The starting design is a 67-residue minibinder with two helices joined by a loop at its front end, and the model finds no settled place for it on its target, a GNAT-family acetyltransferase from Solobacterium. All structures and binding effects here are computed, and however plausible, none has been measured.

Target: MKVRKGSNMDRIETERLILRKFEFSDKDGLFEIMSDEQTSLDDGGYHASKSQDKQYLALMEILCKQQRFSIILKENQKMIGMINLQDDDRAVSSYELGFVMNPSYRRKGYTYEAVQALINYYFEHDLVQMFSVSCFPYNKASQKLIEKLGFVYEGKEHKGLHHAVYGPIDLLCYYKDRDE

Starting binder: MTEKEKKLKKEASELMPELLELAEKLKNISMHFAFQLLSFIGEIGKGNEEQLRKLIVEHKKYIEKQQ

This is the structural model for those sequences.
């Protein structure tokens, strides 16, 4: 996998992908991803809603101001996934990492390529000291991907999240330190 | 649409601007919270008012802890 740095700090290029800040124009791609039922279940069970009212548009503007990256496929310039960074509560600088991939673009190595490139970028530029990530116990695909990315299992957060369909659900928790 | 559904829709639509204002004060929101908000905007009037009130309380507490 080859990472290419663009002319600005918010852009990462890989062999097949562009990672860039989430933009307002990505709203339809995000809706497409959220509208898949299994994808919804794997991210908490809230299903997508298509709306054009001002509250929907205001939320899109809020998302654009945050550390959130669209995964763009170079071949056709399609937004196929998203990576989200949330501040987490650690003694060192840390982000909780979240990711989602359009189901039509899974099993092609895109998620690994994108997430690995983002992690490498953040570590190489001293932007964070560690990442954390979690997944549901039933989600074996995410577990395998997280392990392939070099994350270390640290425990289970008992009833760590209210799932819309399953109710209180455990979270499997992982971390990755910057290599030094 | 029943009178109950009209009342719930009105209450949800009044709570959503407050919840969005709280979300804007956070540096980064989780993917889970973003998906909750996107879902609730489209589900107004389907009995989600109590969830919206809980999210408002939760995020006010979270913002207070960050200060």
């Amino acid at each position: 996998m080859k990472v290419r740095k663009g002319s600005n700090m918010d852009r990462i290029e890989t062999e097949r992908l562009i990672l860039r800040k989430f933009e307002f124009s990505d709203k339809d791609g995000l809706f497409e991803i959220m509208s898949d039922e299994q994808t919804s279940l794997d991210d908490g069970g809230y299903h997508a809603s298509k709306s054009q009212d001002k509250q929907y548009l205001a939320l899109m503007e809020i998302l654009c101001k945050q550390q959130r990256f669209s995964i763009i496929l170079k071949e056709n310039q399609k937004m196929i996934g998203m990576i989200n960074l949330q501040d987490d509560d650690r003694a060192v600088s840390s982000y909780e990492l979240g990711f989602v991939m359009n189901p039509s673009y899974r099993r092609k190595g895109y998620t690994y390529e994108a997430v690995q490139a983002l992690i490498n970028y953040y570590f190489e530029h001293d932007l964070v000291q560690m990442f954390s990530v979690s997944c549901f116990p039933y989600n074996k695909a995410s577990q395998k991907l997280i392990e392939k990315l070099g994350f270390v299992y640290e425990g289970k957060e008992h009833k760590g999240l209210h799932h819309a369909v399953y109710g209180p659900i455990d979270l499997l928790c992982y971390y990755k330190d910057r290599d030094e | 649409m029943t009178e109950k559904e009209k009342k719930l829709k009105k209450e949800a639509s009044e709570l959503m601007p407050e919840l969005l204002e709280l979300a804007e004060k956070l540096k980064n929101i989780s993917m889970h919270f973003a998906f909750q908000l996107l879902s609730f905007i489209g589900e107004i009037g389907k009995g989600n008012e109590e969830q919206l009130r809980k999210l408002i309380v939760e995020h006010k507490k979270y913002i207070e802890k960050q200060q």

Each candidate is compared with the parent, the best design so far. Substitutions are always in the binder.

## Positions 20, 30 and 41

What happens if L20Y in the first helix, S30Y in the loop and I41Q in the second helix come together, none with a known contact to lose? The candidate scores below the parent. It too lacks a reliable pose, so contacts cannot explain the drop.

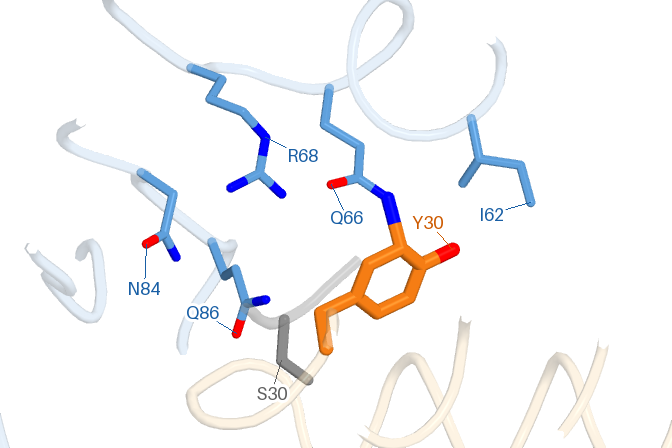
S30Y near target Q66, R68 and Q86, with the old side chain gray, the new one orange and target residues blue. The close-ups each come from a single predicted structure, whose polar contacts are dashed; the text follows the consensus of the predictions, so the two can differ.

## Position 31

What does M31R do, putting a charge on a second-helix methionine with no established partner? Computed binding goes down. The placement remains too uncertain to say why.

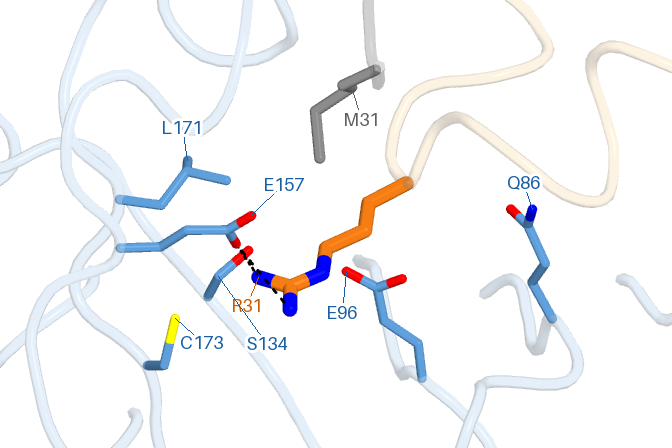
M31R near target Q86, E96 and E157, with the old binder laid onto the new pose.

## Position 43

And E43T, which removes a charge from that helix, again with no known contact? It is expected to reduce affinity. No dependable interface emerges, though threonine's modest helix propensity may contribute.

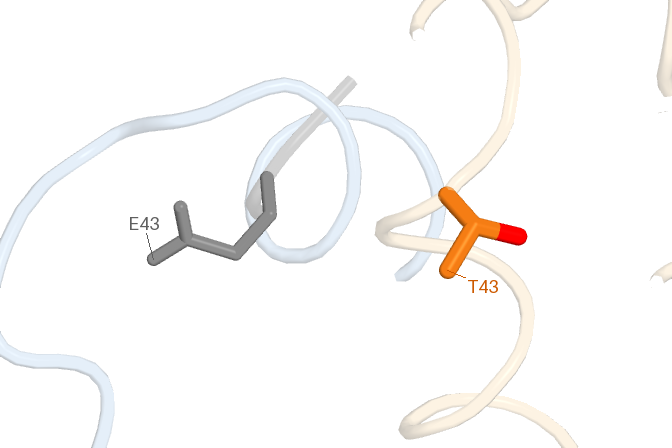
E43T, with the old binder laid onto the new pose and no target residue close enough to draw.

## Position 26

How does L26P fare, replacing a loop leucine that has no defined partner? It is predicted to bind far more tightly and becomes the parent. The binder now has a credible pose, yet P26 only grazes target Q66. Proline restricts the backbone, so it probably helps by shaping the loop.

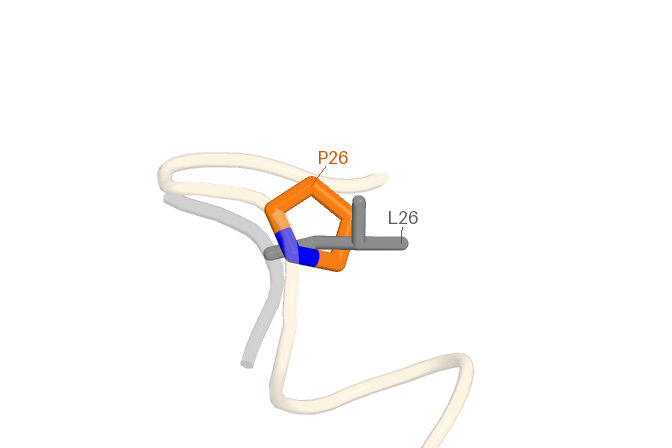
L26P, with no target residue close enough to draw.

## Position 29

Loop residue I29 rests on target L63, and its backbone hydrogen-bonds to target Q66, R68 and N84. What does I29M change? Computed binding hardly moves, and the parent stays. Methionine touches target I62, L63 and Q66, but the R68 bond and several contacts elsewhere disappear, so gains and losses may cancel.

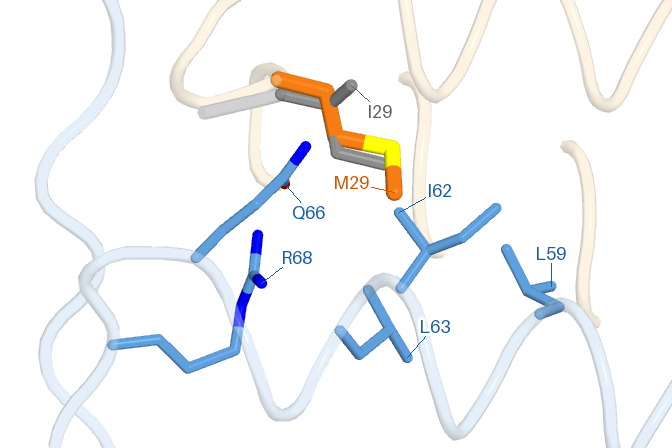
I29M beside target I62, L63, Q66 and R68.

## Position 17

P17, in the first helix, has no lasting contact with the target. What follows from P17N? It is expected to enhance affinity and is carried forward. N17 hydrogen-bonds to target Q55, and binder S13 and L20 now reach that glutamine too. Amides pair well, and removing a proline may also let the helix settle.

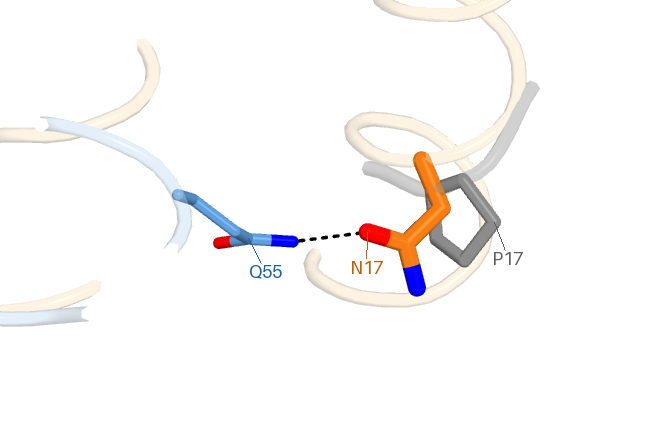
P17N beside target Q55.

## Position 29 again

With I29 lying against target L63 and Q66, what does trimming it by I29A do? The candidate scores level with the parent and is not kept. Alanine touches target Q66 and Q86, and its backbone bonds to R68, N84 and Q86. Binder P26 gains a backbone bond with target D87, while N28 loses its bonds to target Q67 and L85. The backbone seems to matter more here than the side chain.

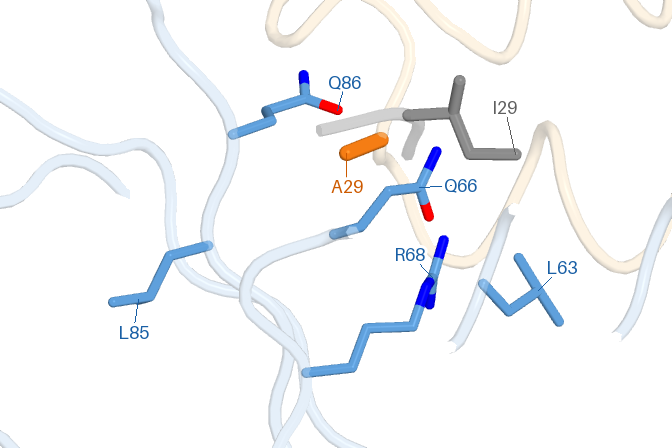
I29A among target L63, Q66, R68 and Q86.

## Position 28

N28, in the loop, hydrogen-bonds to the backbone of target Q67 and L85 and also touches Q86. What about N28I? Computed binding goes down sharply, and the pose becomes unreliable. Isoleucine's side chain cannot make those bonds, but the previous candidate shed them harmlessly, so its branched shape may also disturb the loop.

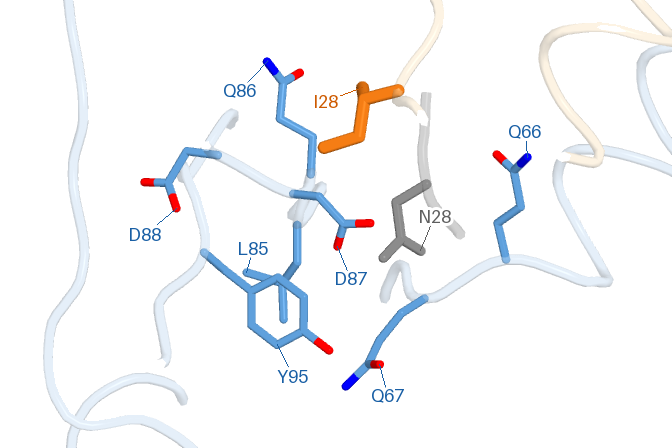
N28I laid onto the parent's pose, near target Q67, L85 and Q86.

## Positions 29, 35 and 38

What if I29A returns with F35M and L38S in the second helix? I29 touches target L63 and Q66, F35 touches M34, S40 and D43, and L38 lies against M34, A48, Y56, L59 and M60. The candidate scores above the parent and replaces it.

A29 sits much as it did alone, M35 meets target M34 and A48, and S38 hydrogen-bonds to the backbone of target S49. Binder P26 again pairs with target D87, N28 again loses its bonds, and M31 reaches target L30. Smaller side chains may let the helix seat better. Since I29A alone is neutral, the gain presumably involves the other substitutions, whose shares cannot be separated.

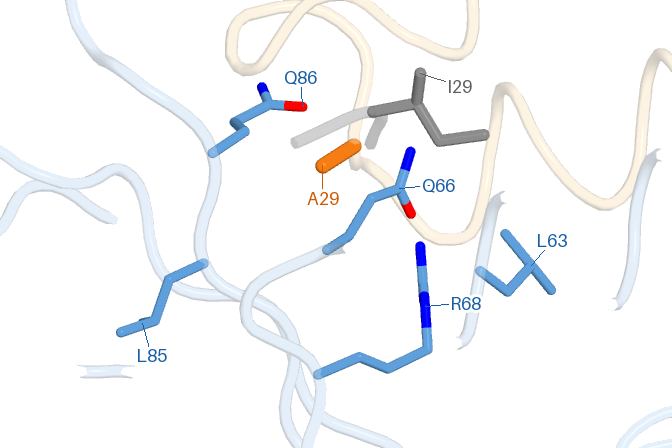
I29A, in the triple substitution, near target Q66, R68 and Q86.

## Positions 4, 25 and 34

K4 in the first helix and K25 in the loop have no regular partners, while A34 in the second helix sits against target L63. How do K4I, K25L and A34F fare together? They are predicted to bind much more weakly, with no trustworthy pose. Crowding by phenylalanine is plausible, but the lost lysines could matter too.

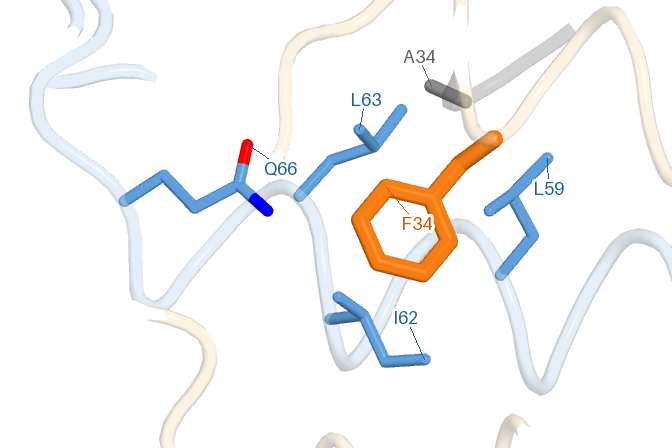
A34F near target L59, I62, L63 and Q66.

## Position 34

What does A34K alone do at that contact with target L63? It is expected to reduce affinity greatly, and the binder again has no clear placement. A long, charged side chain probably fits poorly against this hydrophobic helix face, consistent with a site that has room for little beyond alanine.

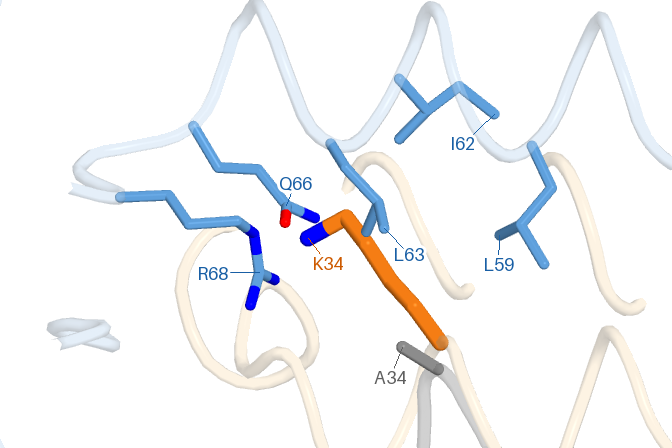
A34K laid onto the parent's pose, near target L59, I62 and L63.

## Position 24

E24, in the first helix, leans on target I62. Does reversing its charge with E24K matter? Predicted affinity is essentially unchanged, and the parent stays. Lysine touches I62 as well, suggesting that the contact uses the carbon stem both residues share.

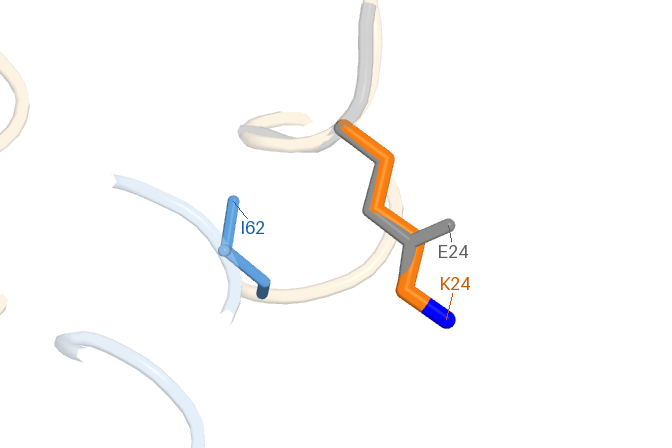
E24K beside target I62.

## Position 20

One turn away, L20 nestles against target Q55, L59 and I62. What comes of L20F? The candidate scores far below the parent. Phenylalanine keeps those neighbours and adds target A58, but binder S13 and N17 lose their hydrogen bonds to Q55. The ring may prop the helix away from that glutamine.

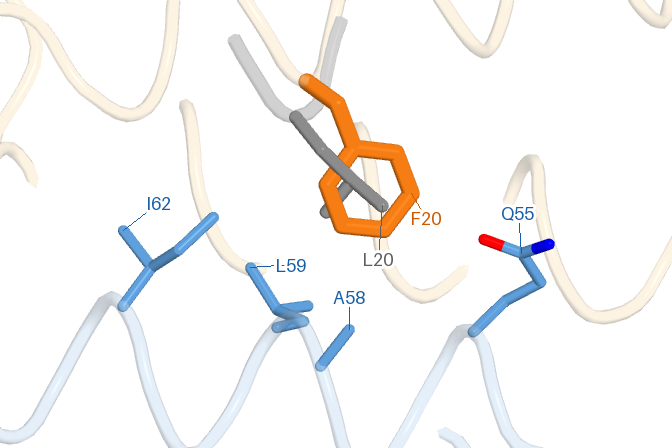
L20F among target Q55, A58, L59 and I62.

## Positions 23, 29 and 38

A23, in the first helix, touches target I62 and bonds through its backbone to Q66. A29 touches target Q66 and Q86, and S38 bonds to target S49. What do A23P, A29Y and S38Q do together? Computed binding goes down steeply, and no convincing pose remains. Proline could distort the helix, or either larger residue could crowd its site, but none is tested alone.

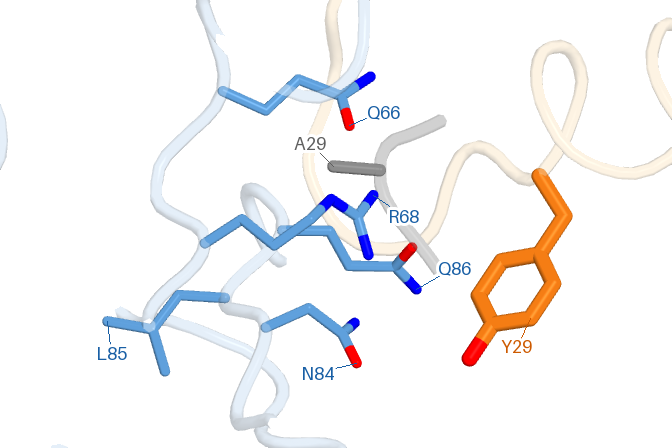
A29Y laid onto the parent's pose, near target Q66, R68, N84 and Q86.

## Position 17 again

N17 hydrogen-bonds to target Q55, so where does N17Y lead? It is predicted to bind more weakly. Tyrosine rests against Q55 without the bond, suggesting that a short polar partner serves better than an aromatic surface.

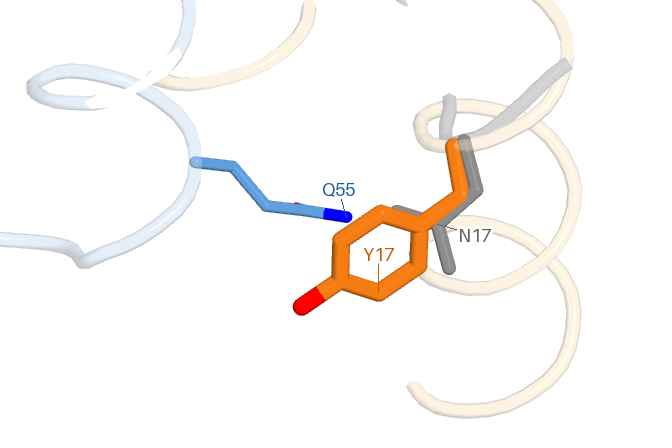
N17Y beside target Q55.

## Position 37

L37, in the second helix, presses on target L59. What is the effect of L37E? The candidate scores far below the parent. Glutamate only brushes target I62, and the binder shifts: E24 forms a salt bridge with target K65, while S13 and M16 lose hold of target Q55. The likely cause is a charge where two leucines used to meet.

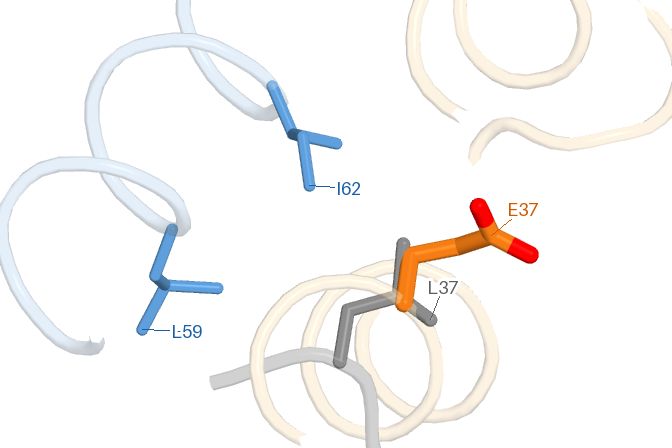
L37E near target L59 and I62.

## What this target asks of a binder

The best design carries P17N, L26P, I29A, F35M and L38S. It is predicted to bind far more tightly than the starting design, with a well-defined interface.

Final binder: MTEKEKKLKKEASELMNELLELAEKPKNASMHFAMQLSSFIGEIGKGNEEQLRKLIVEHKKYIEKQQ

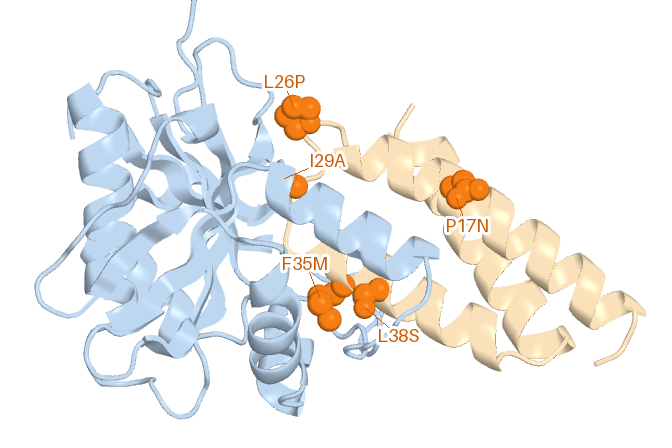
The final complex, with the target pale blue, the binder pale orange and the side chains that differ from the start as orange spheres.

Against the target helix bearing L59, I62 and L63, the predictions favor closely fitting nonpolar binder residues: leucine at 20 and 37, and alanine at 34. Beside them, target Q55 suits small hydrogen-bonding partners, binder S13 and N17.

In the binder's loop, they favor proline at 26 and asparagine over isoleucine at 28, with backbone bonds to target R68, N84, Q86 and D87. Position 29 accepts isoleucine, methionine or alanine, and nearby 24 accepts either charge.

In the second helix, M35 and S38 are favored in combination with A29. Binder M31, H32, Q36, S39 and I41 complete the modelled interface, including contacts with target M34, D43, Y46 and Y56, though their preferences are largely untested.

The predictions argue against aromatic rings at binder positions 17 and 20, a long charged side chain at 34, and an acid at 37.